Nanobody substitutions against a BON domain-containing protein

An arginine, flanked by others on the same helix, marks this site on a BON domain-containing protein from Terriglobales. Structures and outcomes here are all computed; none is measured.

Target: MAAPDNTKTNQRDRMSSEPTADQQKENKSDRELARQIRRAIVQDKSLSTYAHNVKIIAQGGMVTLKGPVKSDQEKQTIESKAAEVAGSPDKIKSELQVSDKSSNQ

Starting nanobody: QVQLQESGGGLVQAGGSLRLSCAASGSSFSIDEMGWYRQAPGKQRELLASIFDDGDTDYADSVKDRFTISRDNAKNTVYLQINSLKPEDTAVYYCNSVADFPGSTLELYWGQGTQVTVSS

Backbone model:
């Protein structure tokens, strides 16, 4: 039985090197979300500058946080800021790892 | 991929001024945020100033009255005017940039630093 359903997601991925109109709107919203989380982190004077290297990945309104932070308290602060900006803690996937080492030493 | 090149550092007498520049180059990007940090020997790197794509700025309290950040979006260049320099301002000054690439990923870049030395 040949695959007659040429409208599958795989076919869409094969045919497009540019995002669709819905993807472009979603990508703009995700970029704004990531920017707002970044700004909140950088403007919080209680966080060390180590936190300024955290990666923020926003896709479909879901946020992944990656990178080392200086303490559990920093981790919790960053996760809380991201959840506030994203609208819910359920939208945050934290991959932050607490490190007691200076980065790049 | 973005490269950052700082310039404008050097040796200056106390009370003097310098203007630091950081030019971003690369392909297919837009700059969301640029900033200046410094690190003195034996100290942690500290944020001095940030400027965002909407022109909003933020300063560390310690430098607020003496330092001014500005950007030229056409050149993808950020400037830090540093006035009334003191020996305690001696440090390596780093520029930082957040570039926005297609696909909703913000990428973080650092320059190699430029030395500022303030003699008493």
């Amino acid at each position: 039985m040949a695959a007659p359903d040429n409208t599958k997601t795989n076919q869409r991925d094969r045919m497009s090197s540019e995002p669709t109109a819905d993807q472009q709107k979603e990508n703009k919203s995700d970029r704004e979300l990531a920017r707002q989380i970044r700004r909140a982190i950088v403007q919080d004077k209680s966080l060390s500058t180590y936190a300024h290297n955290v990666k923020i990945i926003a896709q479909g309104g879901m946020v992944t946080l990656k990178g080392p932070v200086k303490s559990d308290q920093e981790k919790q602060t960053i996760e809380s800021k991201a959840a506030e900006v994203a609208g819910s803690p359920d939208k945050i996937k934290s991959e932050l790892q607490v490190s007691d080492k200076s980065s790049n030493q | 991929q973005v490269q950052l090149q700082e310039s404008g550092g050097g040796l200056v007498q106390a009370g003097g001024s310098l203007r630091l520049s950081c030019a971003a180059s690369g392909s297919s990007f837009s700059i969301d945020e640029m900033g200046w940090y410094r690190q003195a020997p034996g100290k942690q790197r500290e944020l001095l100033a940030s400027i965002f794509d909407d022109g909003d700025t933020d300063y560390a309290d310690s430098v607020k009255d003496r330092f001014t950040i500005s950007r030229d979006n056409a050149k993808n260049t950020v400037y830090l005017q540093i006035n009334s320099l003191k020996p305690e301002d001696t440090a390596v000054y780093y520029c930082n940039s957040v570039a926005d690439f297609p696909g909703s990923t913000l990428e973080l870049y650092w320059g190699q630093g430029t030395q500022v030395t303030v003699s008493s």

Numbering is sequential along each chain, and substitutions are always the nanobody's. Initially, its binding loops, CDR1 to CDR3, face the target's helical R31, R35, R38 and R39, while its framework meets target T49, H52 and N53. Each design is built on the running best and compared with it.

What does S50G/D58G/D100N/L106H, in CDR2 and CDR3, do to the starting nanobody?

Prediction: The modelled interaction gets much weaker, with no reliable pose. D58 formed a salt bridge with target K45, D100 paired with target R31 and R35, and L106 lay against target A34 and R35. Removing acids from this basic interface may be costly, but no substitution is isolated.

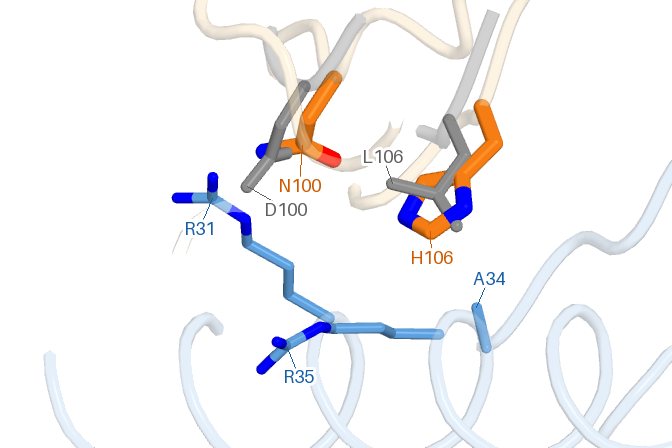
L106H and D100N near target R31, A34 and R35, with old side chains gray, new ones orange and target residues blue. In every panel, a dashed line is a polar contact in that particular model; the text goes by what most predictions agree on, which may be fewer bonds.

How does E33Y in CDR1 fare?

Prediction: Modelled binding is about level, so the start stays. The salt bridge to target R38 gives way to tyrosine packing on target V42. The pose shifts and nanobody D61 pairs with target K45, perhaps compensating.

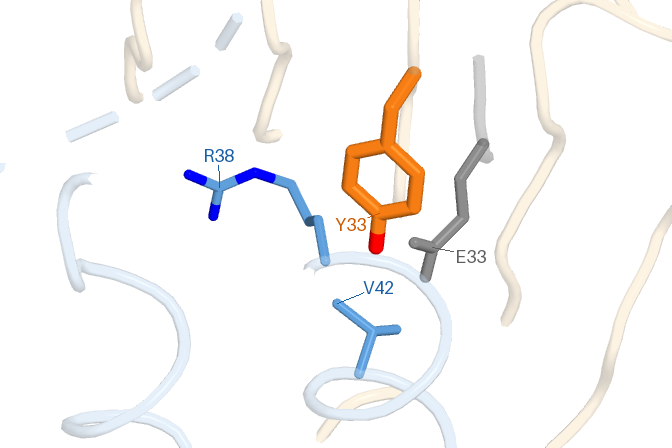
E33Y with target R38 and V42.

What follows from S104T in CDR3?

Prediction: The modelled interaction hardly changes, and the substitution is dropped. Serine's hydrogen bond to the target N27 backbone goes, and threonine only grazes target R31. Nanobody T105 now rests on target I57, possibly offsetting the loss.

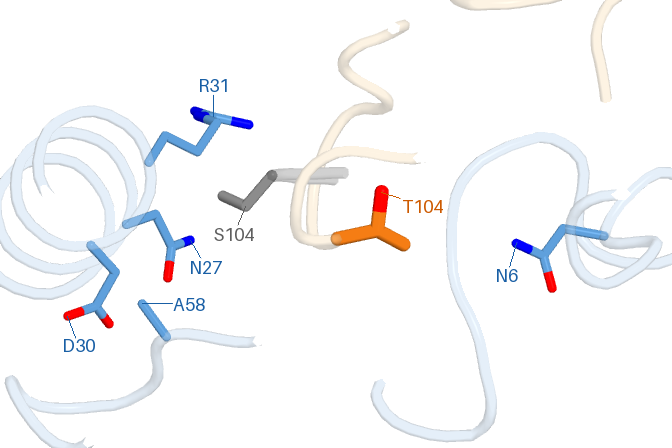
S104T with target N27, R31 and A58.

What about F52Y/A99I/G103D/S104G, in CDR2 and CDR3?

Prediction: The modelled interaction gets stronger, making this the running best. Y52 keeps the ring against target R39 and adds a hydrogen bond, while I99 makes no lasting contact. G104 and L106 form backbone-to-backbone hydrogen bonds with target A58 and I56, D103 makes a backbone hydrogen bond to target Q59, and T105 covers target K55 and I57. Glycine's flexibility may let CDR3 settle along this strand, though the credit cannot be divided.

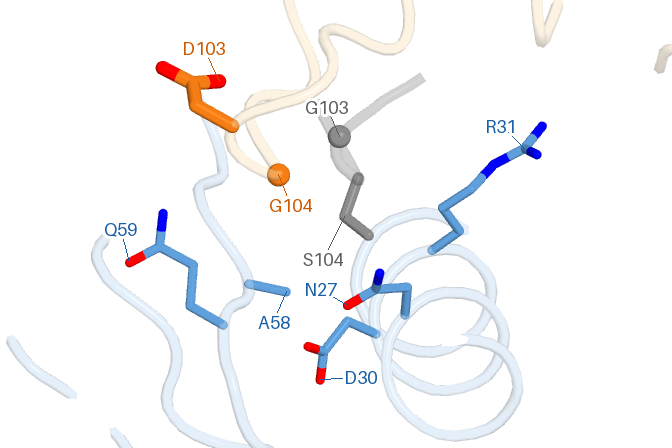
S104G and G103D with target N27, A58 and Q59.

Does D103I in CDR3 matter?

Prediction: Modelled binding stays much the same, and D103 remains. Isoleucine leans on target N27, while the bond to target Q59 and T105's packing on target K55 disappear. Neither seems essential here.

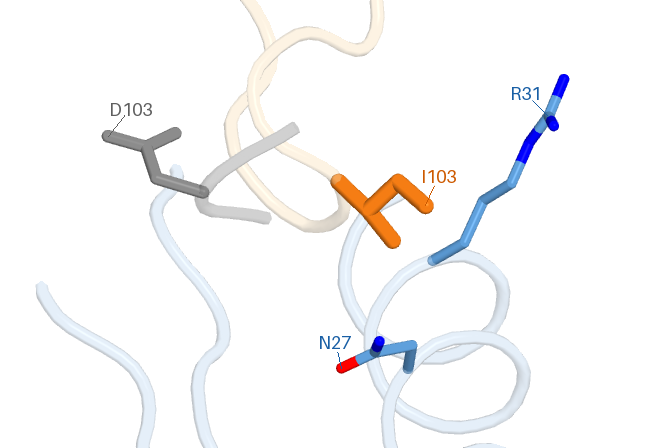
D103I with target N27 and R31, the old binder overlaid on the new pose.

How does Y52P/D100N/D103F/L106K, in CDR2 and CDR3, compare?

Prediction: It is expected to impair binding severely, and no dependable pose emerges. It removes the ring on target R39 and the acid paired with target R31. Lysine also replaces the leucine on target A34, plausibly bringing an unwelcome charge among arginines.

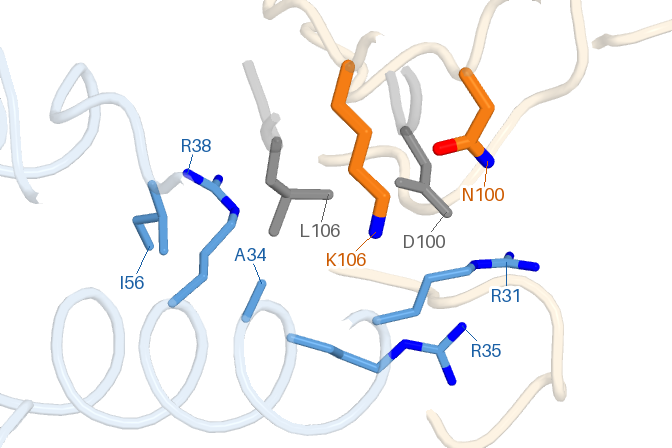
L106K and D100N near target R31, A34 and R35, overlaid on the earlier pose.

What happens with Y52R in CDR2?

Prediction: Modelled binding improves, and R52 is carried forward. Tyrosine's packing and hydrogen bond with target R39 give way to a positive charge close to that same arginine. These contacts do not explain the gain.

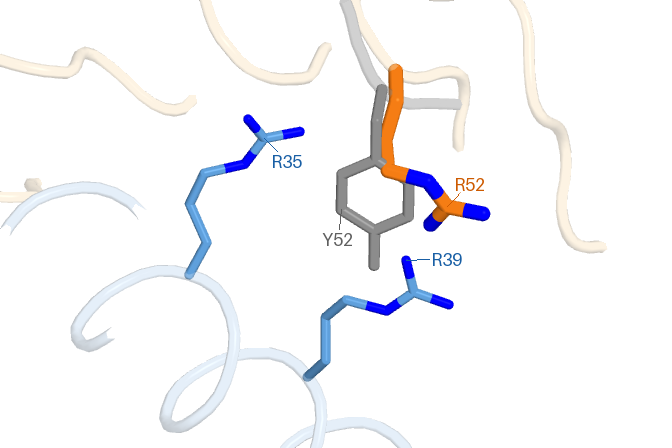
Y52R with target R35 and R39.

What is the effect of S28T/S30R/D32Y in CDR1?

Prediction: The modelled interaction weakens sharply, leaving no trustworthy pose. Neither serine had a stable contact, whereas D32 formed a salt bridge with target R35, making its loss the natural suspect.

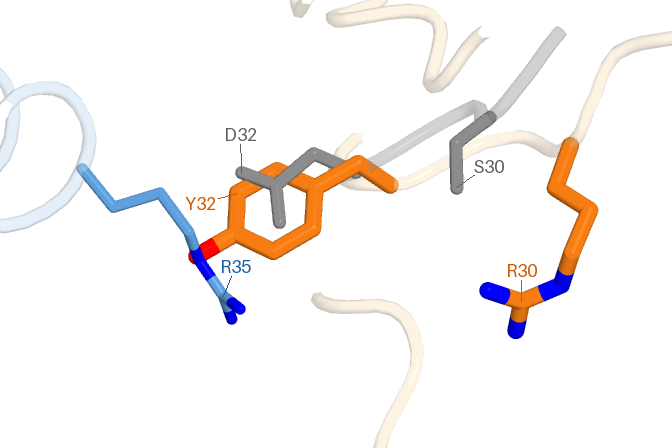
D32Y and S30R near target R35, overlaid on the earlier pose.

And D32Y alone?

Prediction: Computed binding is again far weaker, with no convincing pose. This substitution suffices for the loss, suggesting that the running best relies on its acid facing target R35.

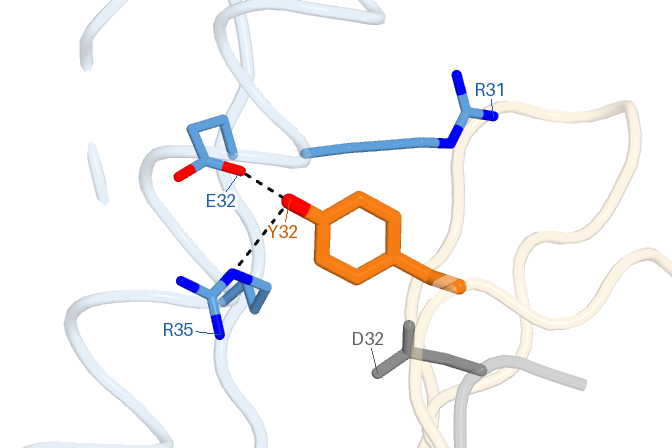
D32Y near target R31, E32 and R35.

How much does T105S in CDR3 change?

Prediction: It greatly impairs modelled binding. Threonine rested on target K55 and I57; serine, a methyl group smaller, keeps only I57. Threonine's branching may steady the loop, but the lost contact hardly explains so large a drop.

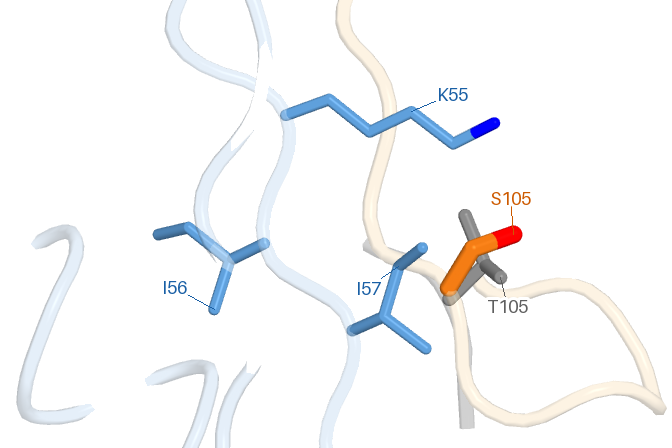
T105S with target K55, I56 and I57.

Where does D32W/V98W/D100M, in CDR1 and CDR3, lead?

Prediction: The modelled interaction becomes far weaker. W98 spreads beyond valine's contact with target R38 to N53, V54 and K55, and W32 and M100 lie against target arginines. However, the salt bridges from these positions to target R35 and R31 vanish, the pose shifts, and G104 loses target A58. Added bulk apparently cannot compensate.

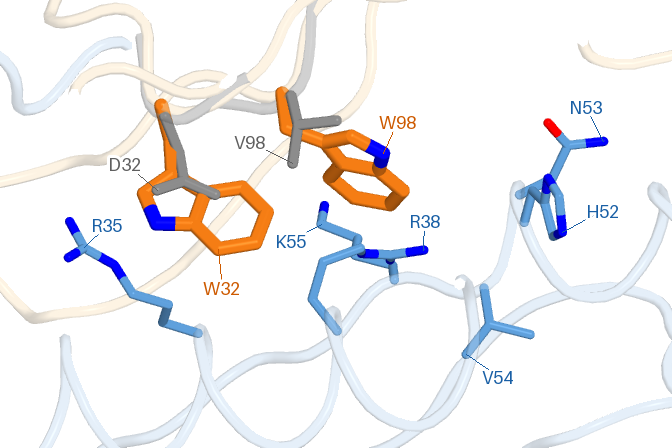
V98W and D32W with target R35, R38 and K55, the old binder overlaid on the new pose.

What comes of D32E/R52I/L106Y, across all three loops?

Prediction: Expected binding falls steeply, and the pose is unresolved. The acid facing target R35 lengthens, the charge beside target R39 goes, and a large ring replaces the leucine on target A34 and R38. Crowding is possible but unproven.

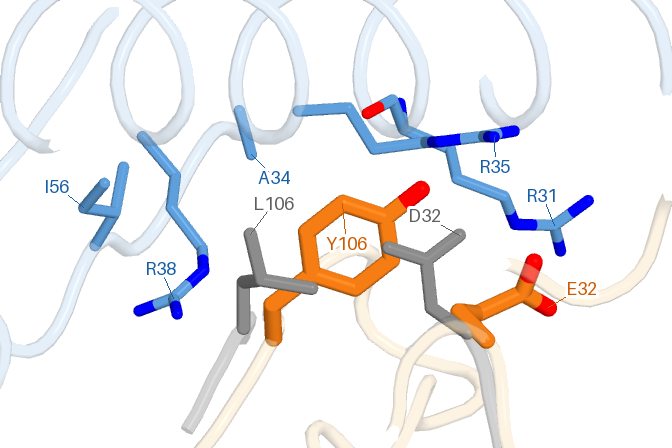
L106Y and D32E near target A34, R35 and R38, overlaid on the earlier pose.

How does D32Y/R52Y/L108A, also spanning all three loops, perform?

Prediction: It is predicted to improve binding and becomes the running best. Y32 and Y52 pack on target R35 and R39, as suits aromatic rings beside flat, charged arginine groups. A108, like the leucine, only skims the target. Nanobody D100 now pairs with target R35 and D56 with target R39, perhaps making up for the lost acid. The effect of D32Y evidently depends on its companions.

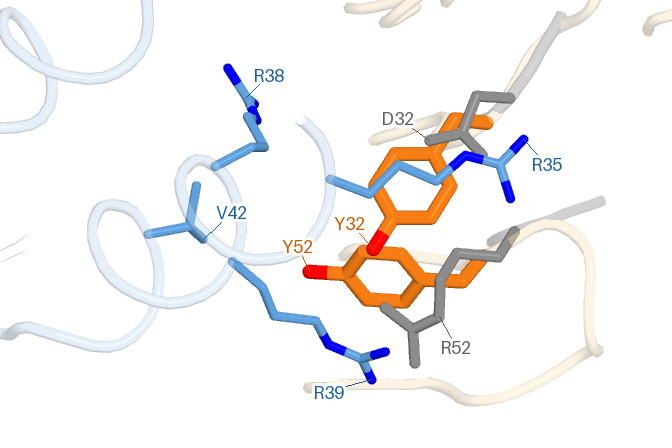
D32Y and R52Y with target R35, R38 and R39.

What does D100Q/G104K/T105W do in CDR3?

Prediction: The modelled interaction is much weaker. W105 extends its reach across the target's strands to T64 and K66, and K104 touches target I57. Yet D100's salt bridge to target R35 and G104's bond to target A58 go. The pose shifts, costing framework contacts with target T49 and H52, which may add to the damage.

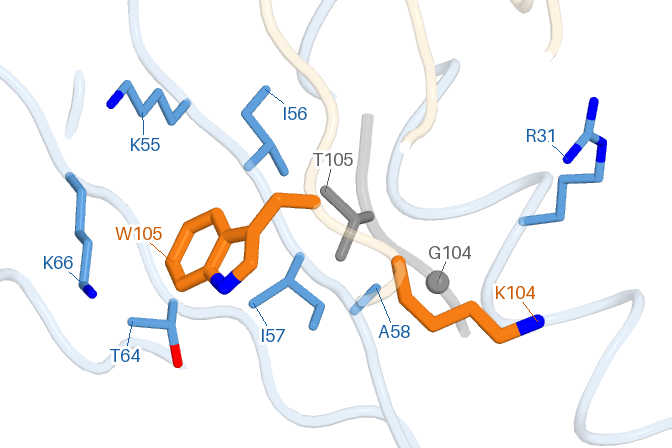
T105W and G104K with target K55, I57, A58 and K66.

Does E33L/Y52F/A108W, across the three loops, make a difference?

Prediction: Modelled binding suffers heavily. L33 trades the salt bridge with target R38 for packing on target V42, and F52 stays on target R39. W108 covers target R38 and N53 through K55, while framework W110 loses its packing on N53. Since E33Y was tolerated earlier, intrusion by the new tryptophan is a plausible cause.

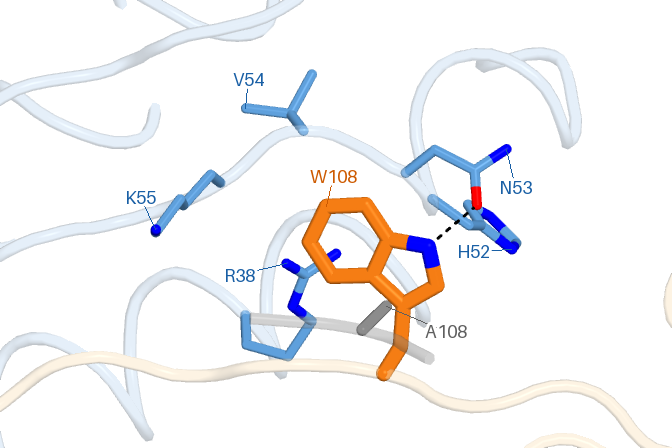
A108W with target R38, N53, V54 and K55.

What results from S30R/F101I/P102R, in CDR1 and CDR3?

Prediction: The modelled interaction strengthens, and all three are kept. The old residues merely brushed the target's arginines. R30 now sits near the like-charged target R31, I101 and R102 make no persistent contact, and T105 loosens from the target strand. Nothing in these contacts accounts for the improvement.

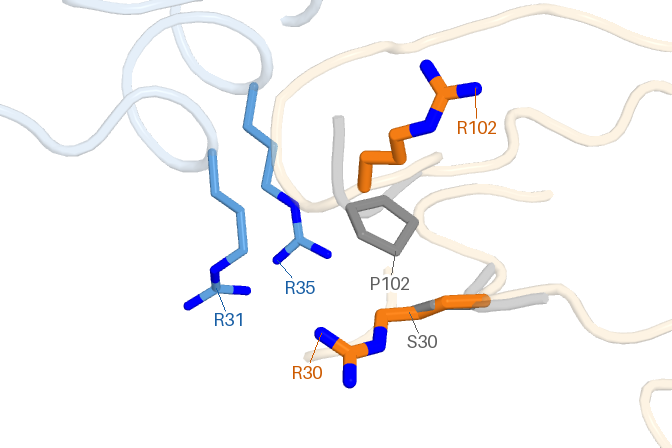
S30R and P102R with target R31 and R35.

How about Y52R/T105E/L106M, in CDR2 and CDR3?

Prediction: Computed binding drops a long way, although E105 gains a salt bridge with target K55. M106 keeps the backbone bond to target I56 but loses packing on target R38, and R52 puts like charge beside target R39. Y52R helped earlier, so either its context or the other substitutions may be responsible.

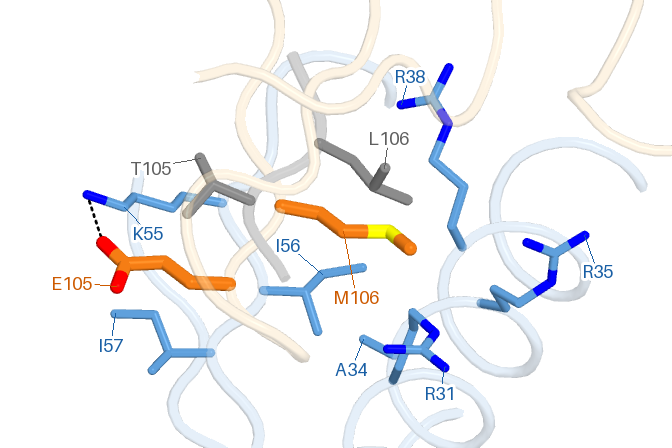
L106M and T105E with target A34, R38, K55 and I56.

What is the outcome of D53R/D56E/T105D/A108D, in CDR2 and CDR3?

Prediction: Binding is expected to be far poorer, and no credible pose forms. D53 and D56 paired with target R35 and R39; one reverses charge and the other lengthens. Acids also replace the lightly contacting T105 and A108. Repulsion from target R35 may contribute.

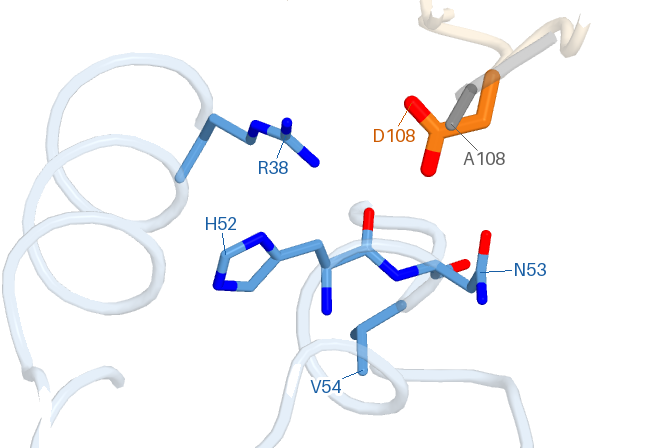
A108D near target R38, H52 and N53, overlaid on the earlier pose.

What does D53R/D100W/T105Y, in the same loops, bring?

Prediction: The modelled interaction gets much weaker. W100 packs on target R31 and R35, and Y105 on target I57, where their predecessors made only glancing contact. R53 gives up the salt bridge to target R35 and finds no stable partner, which may outweigh the added packing.

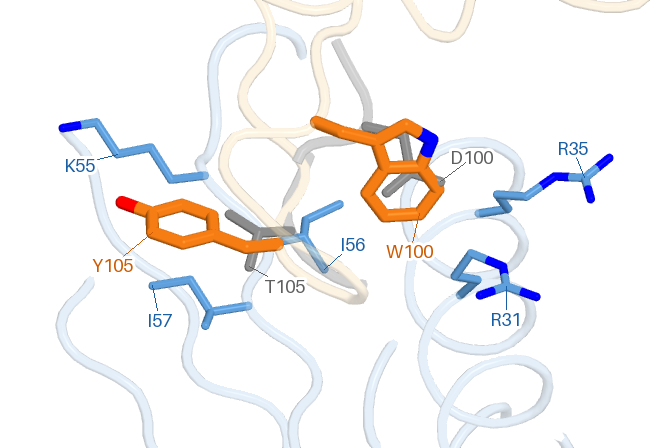
D100W and T105Y with target R31, R35 and I57.

The overall best carries S30R/D32Y/F52Y/A99I/F101I/P102R/G103D/S104G/L108A. It has a confidently modelled interface and is predicted to bind far better than the start.

Final nanobody: QVQLQESGGGLVQAGGSLRLSCAASGSSFRIYEMGWYRQAPGKQRELLASIYDDGDTDYADSVKDRFTISRDNAKNTVYLQINSLKPEDTAVYYCNSVIDIRDGTLEAYWGQGTQVTVSS

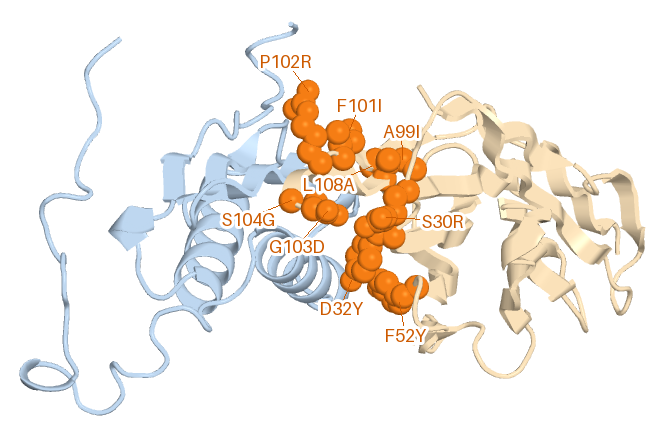
The final complex, with the target pale blue, the binder pale orange and side chains that differ from the start as orange spheres.

The predictions favor acids and aromatic rings against the target's arginines: nanobody D53, E33 and D56 pair with target R35, R38 and R39, while Y32 and Y52 pack on R35 and R39. In CDR3, they favor glycine at 104 and leucine at 106, whose backbones bond to target A58 and I56. The leucine also packs against the helix, and E107 pairs with target K55. Framework Y37, R45, L47 and W110 hold the target's T49, H52 and N53.

The predictions also favor keeping threonine at 105 and a small residue at 108. They argue against removing acids that face target R35 without compensation, and against loading positions 98, 100, 105, 106 or 108 with large rings, although those rings were only tried alongside other substitutions. Positions 32 and 52 need judging in context, since the same substitution can appear in both stronger and weaker modelled binders.